# Tuning a minibinder against a Bacteroidota sigma-70 factor

The target is an RNA polymerase sigma-70 factor from Bacteroidota, a member of the family that guides bacterial transcription to promoters. Its site is largely helical, with hydrophobic patches bordered by charged side chains.

Target sequence: MQNIQAIYMLDTDTKTYIDLIAEKREDDAYRFLHGQFHATLLKFASAYLKAREPAEEIVNDVLYKVWMMKANITAISNLRAYLFTAVRNASLNLLNKQKKEKQLLSTLTFEDLTTEDPESIIISMELYDCIRNAIHSLPPRCRQIYEMIRIEGLRNKDVSEKLNISVNTIDVQLAIALKKLVLAVSAFTRKEKP

Starting 80-residue minibinder: MTVKEFAQLVLDNREKYTDGQLVAILSILVAHAFGRGDEDDDDSLTLERLIEKAKEMEDAEISPRVAKHFIVFGRIMLFQ

Folding the sequences together gives this model.
Amino acid sequence: MQNIQAIYMLDTDTKTYIDLIAEKREDDAYRFLHGQFHATLLKFASAYLKAREPAEEIVNDVLYKVWMMKANITAISNLRAYLFTAVRNASLNLLNKQKKEKQLLSTLTFEDLTTEDPESIIISMELYDCIRNAIHSLPPRCRQIYEMIRIEGLRNKDVSEKLNISVNTIDVQLAIALKKLVLAVSAFTRKEKP
Amino acid sequence: MTVKEFAQLVLDNREKYTDGQLVAILSILVAHAFGRGDEDDDDSLTLERLIEKAKEMEDAEISPRVAKHFIVFGRIMLFQ
């Protein structure tokens, strides 16, 4: 479902929406926003609230507020992450008034670790941001090689010819990139509270 | 849960993952517990070697939320 290429594709939604706003195609921008996110956000909010009607209200309010930002939307670097975080925060605020937030914790099984529940969606977005930042922080040649191999799917031999470097150099740079990404994410996970 | 318990849970379900995904999951687990990955055999990160490293850390604790981070990392990094 989700992979490193998906991280880069999420930025496409943001650019598409911003372009529609810049072209003053406000109705098309709203249709894009609603068409792209409404169903998924509704499922997400419904999983927290266990009720469709409050979830619908939260999702509609969040989508409307984002649309009302108009050109100020350019301050948002990742539209999907913003929308899910806003819906999560609104949902948890409502649950807090109902004192049901603690019911999101459960006994751990492998199915629980791999299920696409609301917290795993948030975890995915946190990791996407962490990994994207780590990739952008790689040394320039290291990042270039990593993106060509892992994002664009080029073979090591093709990159070797294109950049006029040895396959051994590519392997060394990929190993460096992997170590830096693993370290960045492990540092992030060590900061997470139980 | 302990690192050993998490590693065993993943291995009990190994057919649901590629070897590359398992390597990624266990690499982040080891890095989380030791603060860095295995430095001496970068080019030969095998599933068996990572499992042995995880067994050496059997007293280390991880939260369920942290365990989910490891699973998601494996899916993201090596899914292509």

All structures here are modeled, so every effect on binding is a prediction, not a measurement. Each design adds binder mutations to the parent sequence, meaning the best one so far.

## R36Q, A67S, F73M and M77Q

This variant's predicted grip on the target is far looser than before. In the parent's helix 4, Ala67 rests on target Leu113, Phe73 on Ile131, Val182 and Val185, and Met77 on Tyr146 and Leu181. Loop residue Arg36 only grazes the target. Making a hydrophobic face more polar is plausibly costly, but the variant has no reliable pose to confirm this.

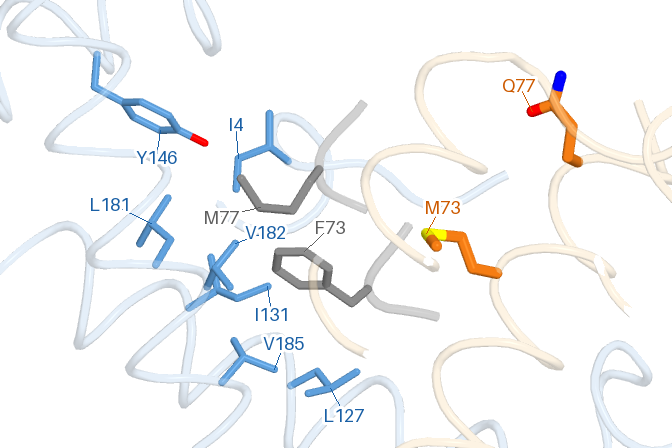
F73M and M77Q overlaid on the parent's pose near Ile131, Tyr146 and Val185, with old side chains gray, new ones orange and target residues blue. In every panel, a dashed line is a polar contact in that particular model; the description keeps to bonds found in a majority of the models.

## A31R and H32S

With A31R and H32S, the modeled complex seems more loosely bound. In helix 2, Ser32 keeps the histidine's hydrogen bond to target Thr189 but loses its packing against Thr189 and Arg190. Arg31 trades a backbone hydrogen bond to Arg190 for contact with Val182 and Leu183, and lands near target Lys179, where like charges may repel.

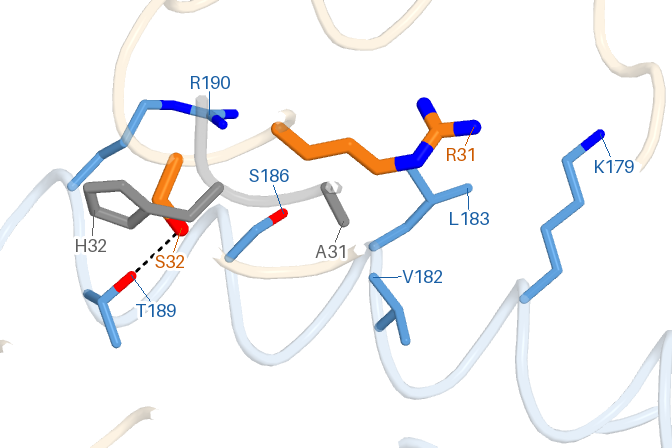
A31R and H32S near target Lys179, Val182, Thr189 and Arg190.

## R65H and F73W

Relative to the parent sequence, predicted binding deteriorates. The parent's Arg65 forms salt bridges with target Glu119, Glu126 and Glu192, which a shorter, mostly neutral histidine would struggle to keep. Tryptophan may also crowd Phe73's pocket. Both ideas are tentative, since the variant's pose is uncertain.

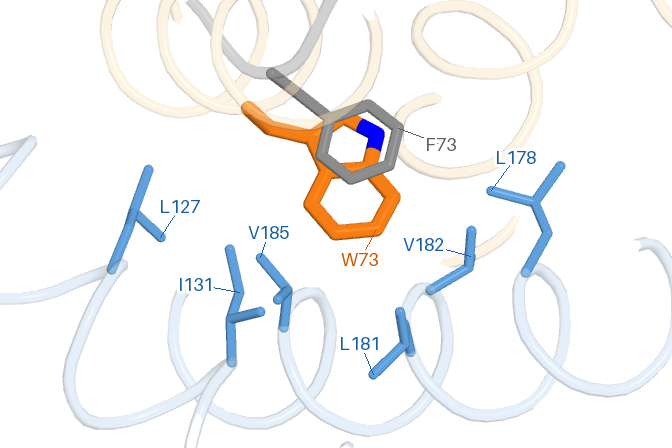
F73W among target Ile131, Val182 and Val185.

## H69I and F79Y

Predicted affinity for this variant goes up. In helix 4, Ile69 gives up the histidine's hydrogen bond to target Glu126 and its contact with Phe188, but still packs against Ile123, Leu127, Thr189 and Glu192. A nonpolar side chain may suit this mostly greasy patch better. Loop position 79 makes no lasting contact before or after. Both mutations join the parent sequence.

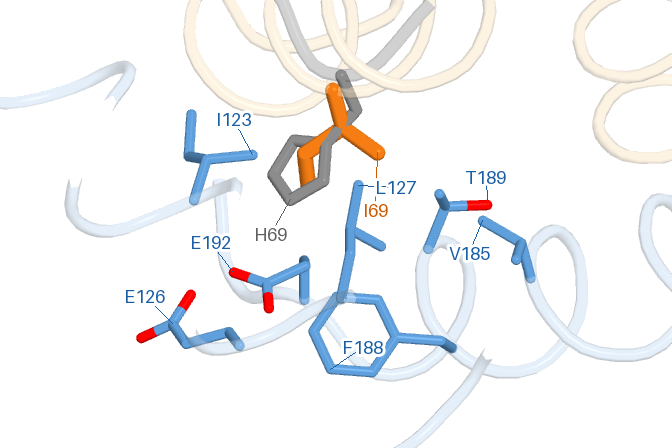
H69I beside target Ile123, Glu126, Leu127 and Thr189.

## L9V and H32W

The variant's computed grip is looser than the parent's. Val9 in helix 1 still touches target Phe110, and Trp32 still hydrogen-bonds to Thr189. However, the larger ring no longer packs on Thr189, and binder Arg65 loses its salt bridge to Glu192, suggesting a disturbed edge of the interface.

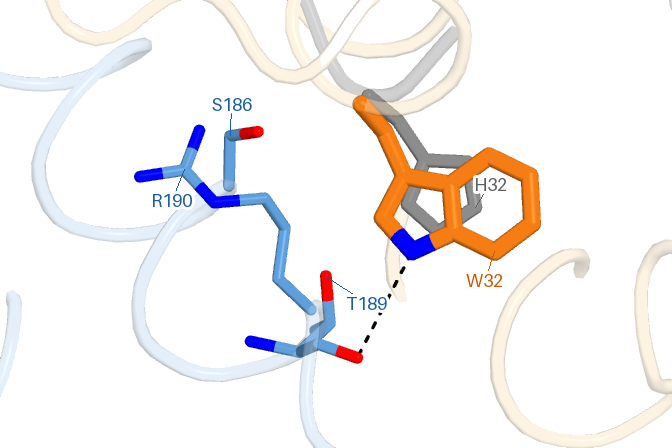
H32W near target Ser186, Thr189 and Arg190.

## S27A and A31P

With these helix 2 mutations, the predicted complex seems more loosely bound. Ala27 only brushes target Val182, where serine packed, and Pro31 loses alanine's faint contacts. Proline lacks the backbone NH a helix needs, so distortion could explain why neighboring His32 lets go of target Thr189.

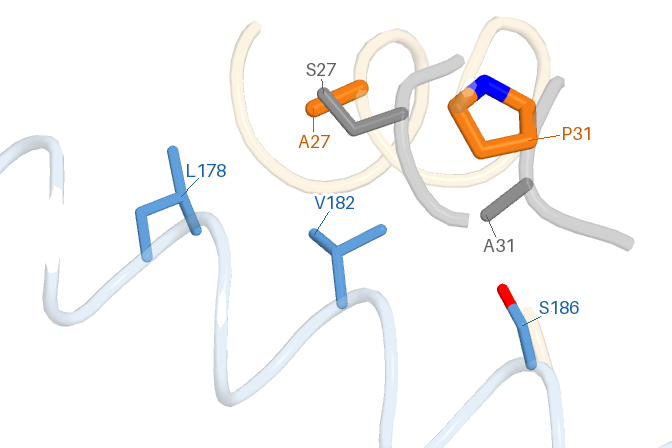
S27A and A31P facing target Leu178, Val182 and Ser186.

## G35Y and V66R

Modeled binding deteriorates against the parent sequence. Loop residue Tyr35 leans on target Arg190 but loses glycine's backbone hydrogen bond to it. In helix 4, Arg66 leaves valine's partner, Glu192, to pack on Thr189 and bond to its backbone. Binder His32 stops packing there, so the newcomer may be displacing a useful contact.

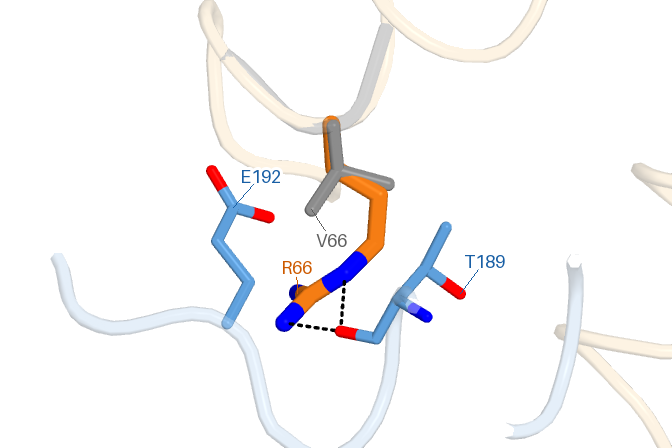
V66R beside target Thr189 and Glu192.

## V23A, R36L, D41E and I69K

Predicted affinity goes down sharply. Lys69 loses isoleucine's contacts with target Leu127 and Glu192 and brings a charge against Ile123 and Phe188, a likely penalty. Elsewhere, Ala23 loses a faint touch on Leu178, Leu36 settles on Leu183, and Glu41 drops a backbone hydrogen bond to Lys179. No single mutation can take the blame.

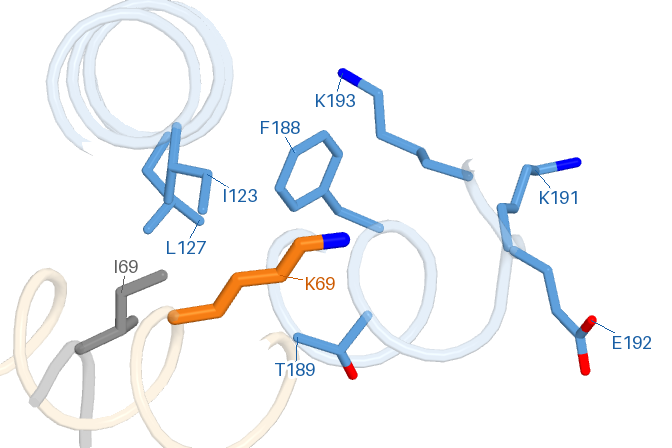
I69K among target Ile123, Leu127, Phe188 and Thr189.

## G35D and I69H

This variant's predicted grip is much looser than before. Asp35 swaps glycine's backbone hydrogen bond for a salt bridge with target Arg190. The restored His69 packs on Ile123, Leu127, Phe188 and Thr189 without regaining its bond to Glu126. That fits a preference for isoleucine, though losing the flexible glycine may matter too.

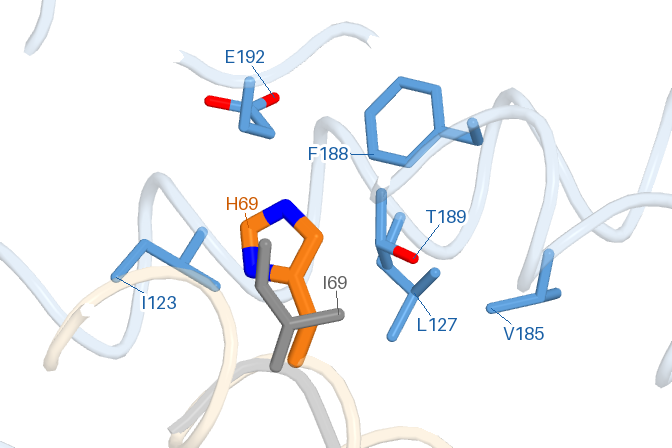
I69H among target Ile123, Leu127, Phe188 and Thr189.

## V72N and Y79F

With V72N and Y79F, the modeled complex seems less tightly bound. Val72 in helix 4 packs against target Ser120, Ile123 and Ser124, whereas asparagine offers only a hydrogen bond to Ser124. Phe79 finds target Leu178, but helix 2 sheds contacts. The new interactions apparently fail to repay the lost packing.

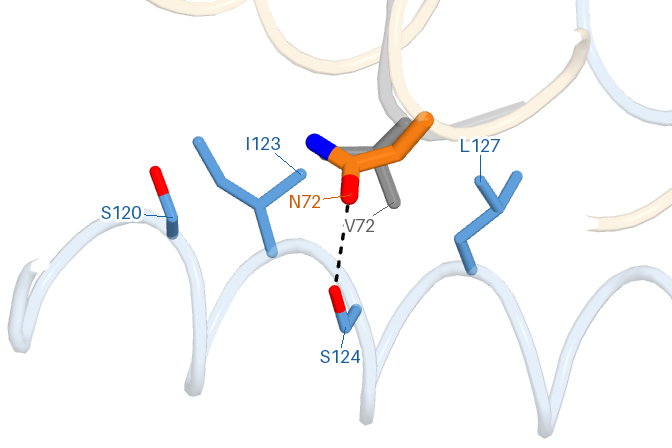
V72N near target Ser120, Ile123, Ser124 and Leu127.

## H32W and F73I

Predicted binding deteriorates badly, and the pose shifts. Trp32 now reaches past target Thr189 to Lys193 and Pro194. Ile73 keeps Val185 and picks up Leu127 but loses Leu178 and Val182, while binder Ile69 slips off Leu127 and Thr189. The drop exceeds that of the earlier H32W design, hinting that the phenylalanine ring helps seat helix 4.

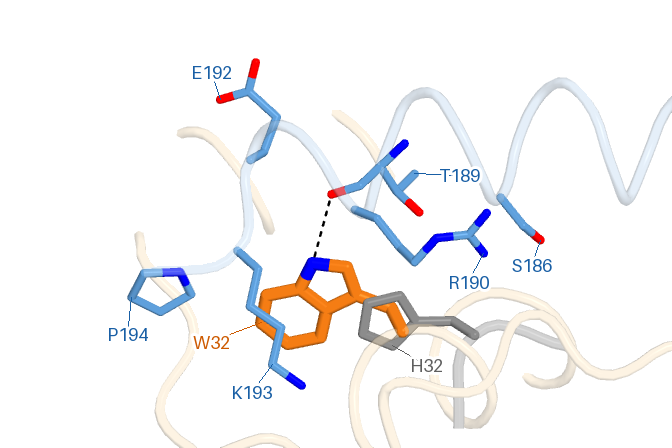
H32W near target Thr189, Arg190, Lys193 and Pro194.

## V10A and K68Q

Computed affinity for this variant goes down. Gln68 in helix 4 retains lysine's packing on target Leu113 and Ile123, but loses the salt bridge to Asp117 and the hydrogen bond to Asp112's backbone. Positive charge probably matters here. In helix 1, Ala10 rests more fully on Phe110 than valine did, while binder Phe6 leaves Leu113.

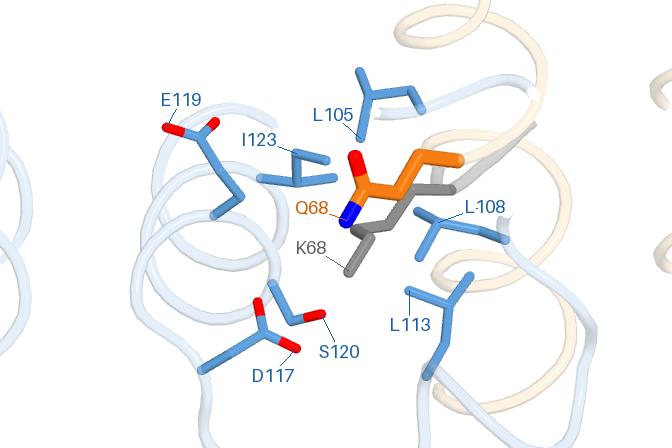
K68Q near target Leu113, Asp117 and Ile123.

## R14K and I28V

The variant's modeled grip is tighter than before. In helix 2, Val28 keeps target Val185 and Ser186 while releasing Val182, and binder Val66 gains contact with Thr189. Position 14 in helix 1 stays clear of the target. The smaller valine may let the helices settle closer, though neither mutation is tested alone. Both carry forward.

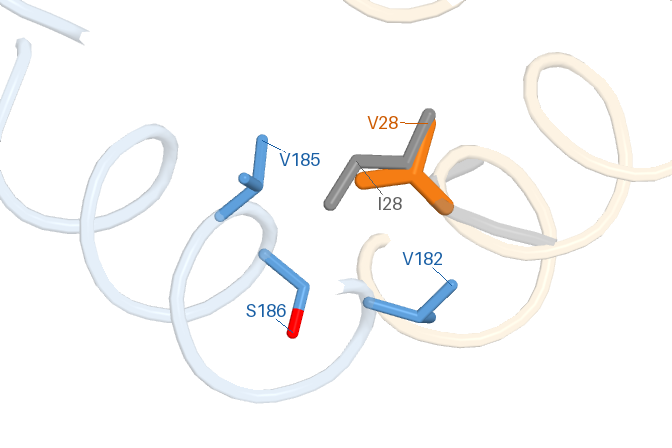
I28V facing target Val182, Val185 and Ser186.

## D38T and D42L

With these loop mutations, the predicted complex seems about as tightly bound. Thr38 now skims target Leu183, Leu42 packs on Lys179 and Leu183 where aspartate only grazed Lys179, and binder Asp43 gains a salt bridge to Lys179. The added contacts bring no clear benefit, so the parent sequence stays.

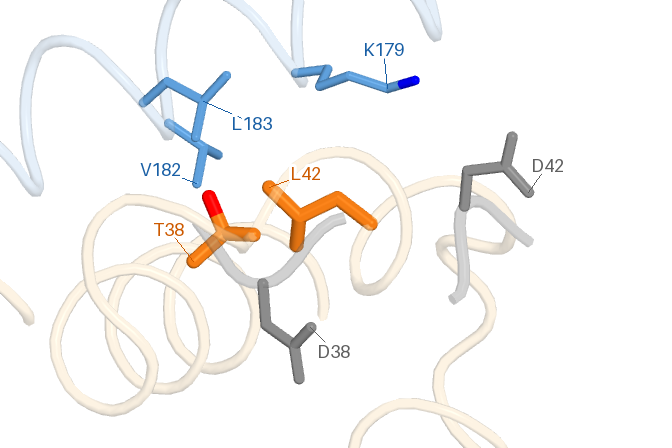
D42L and D38T near target Lys179, Val182 and Leu183, with the old binder overlaid on the new pose.

## F34I, D38T, D42L and Q80N

Relative to the parent sequence, predicted binding improves. Positions 34 and 38 make no lasting contact, Leu42 merely grazes target Lys179, and Asn80 loses glutamine's faint touch on Ile149 and Gly153. The contacts do not explain the gain. Since D38T and D42L were neutral as a pair, F34I, Q80N or the combination is probably responsible. All are kept.

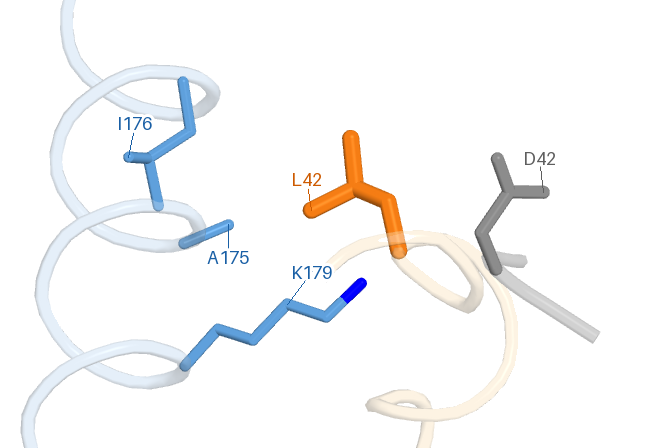
D42L near target Ala175, Ile176 and Lys179, with the old binder overlaid on the new pose.

## H32F and D43G

Predicted affinity goes down. Phe32 lies against target Arg190, but it cannot make histidine's side-chain hydrogen bond and loses Thr189 altogether. In the loop, Gly43 drifts toward target Lys179 while binder Leu45 loses contact with it. Either change could contribute.

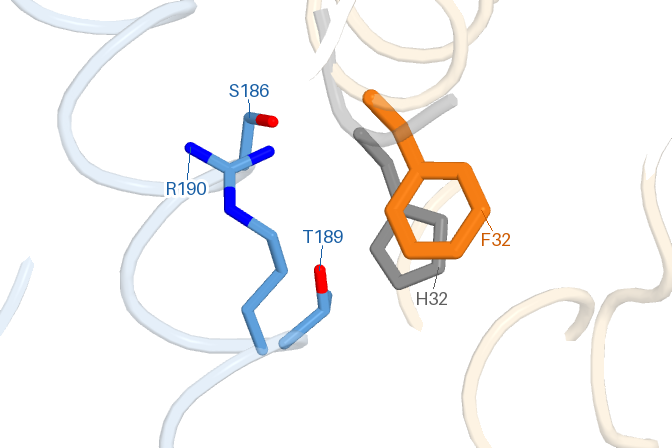
H32F near target Ser186, Thr189 and Arg190.

## V66A and F70M

This variant's computed grip is looser than the parent's. In helix 4, Ala66 nearly loses target Thr189, while Met70 packs on it more than phenylalanine did. The exchange may reseat the helix, as binder Arg65 loses its salt bridge to Glu119 and Phe73 leaves Val182.

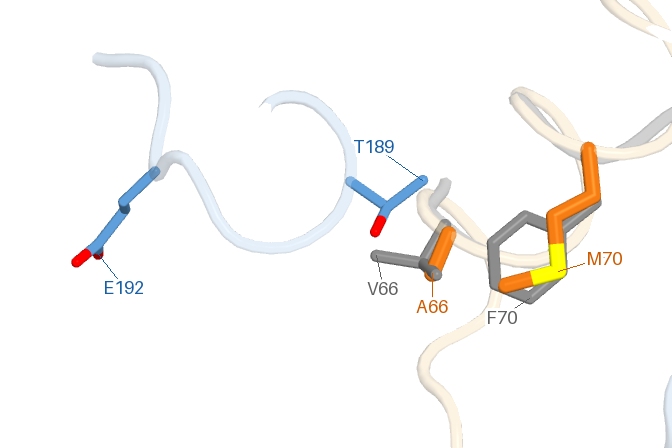
V66A and F70M beside target Thr189 and Glu192.

## K16E and A24S

With K16E and A24S, the modeled complex seems more loosely bound. Glu16 in helix 1 packs on target Phe110 just as lysine did, and Ser24 in helix 2 newly brushes Leu178. The contacts offer little explanation, though reversing a charge near this acidic stretch of the target could be unfavorable.

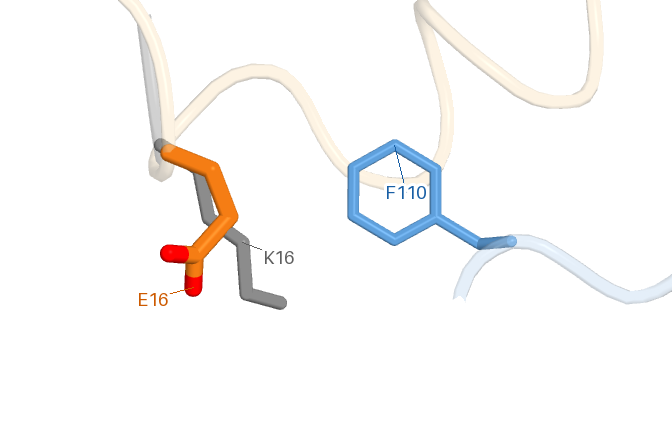
K16E beside target Phe110.

## What this target wants

The best design carries R14K, I28V, F34I, D38T, D42L, H69I, F79Y and Q80N. It is predicted to bind far better than the start, with a confidently modeled interface.

Final sequence: MTVKEFAQLVLDNKEKYTDGQLVAILSVLVAHAIGRGTEDDLDSLTLERLIEKAKEMEDAEISPRVAKIFIVFGRIMLYN

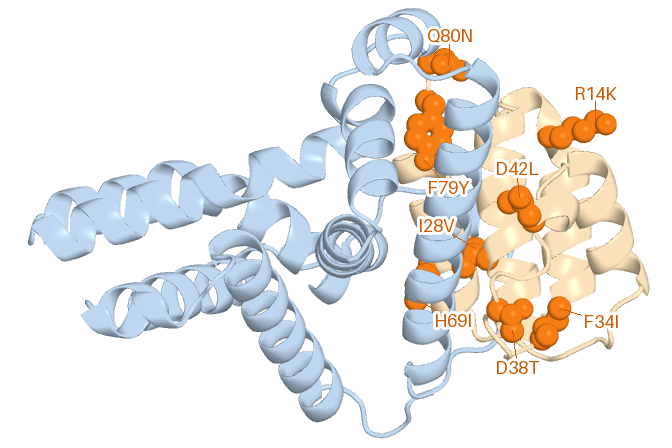
The final complex, with the target pale blue, the binder pale orange and side chains that differ from the start as orange spheres.

Most mutations arrive in groups, so these preferences are inferences. The predictions favor a hydrophobic face on binder helix 4: Ile69 and Val72 against target Ile123 and Leu127, Phe73 against Ile131, Val182 and Val185, and Ile76 and Met77 extending the patch. Beside it they favor positive charge, with binder Arg65 meeting target Glu119, Glu126 and Glu192, and Lys68 meeting Asp117.

On helix 2, they favor a compact Val28 against target Val185 and Ser186, and His32, which both packs on and hydrogen-bonds to Thr189. Binder Val66 also rests on Thr189, while helix 1 covers target Phe110 and Leu113.

The models argue against polar or charged side chains at binder positions 69 and 72, arginine or proline at 31, and replacing His32, Gly35 or Phe73. Extra contacts alone, particularly from loops, are no guarantee of better predicted binding.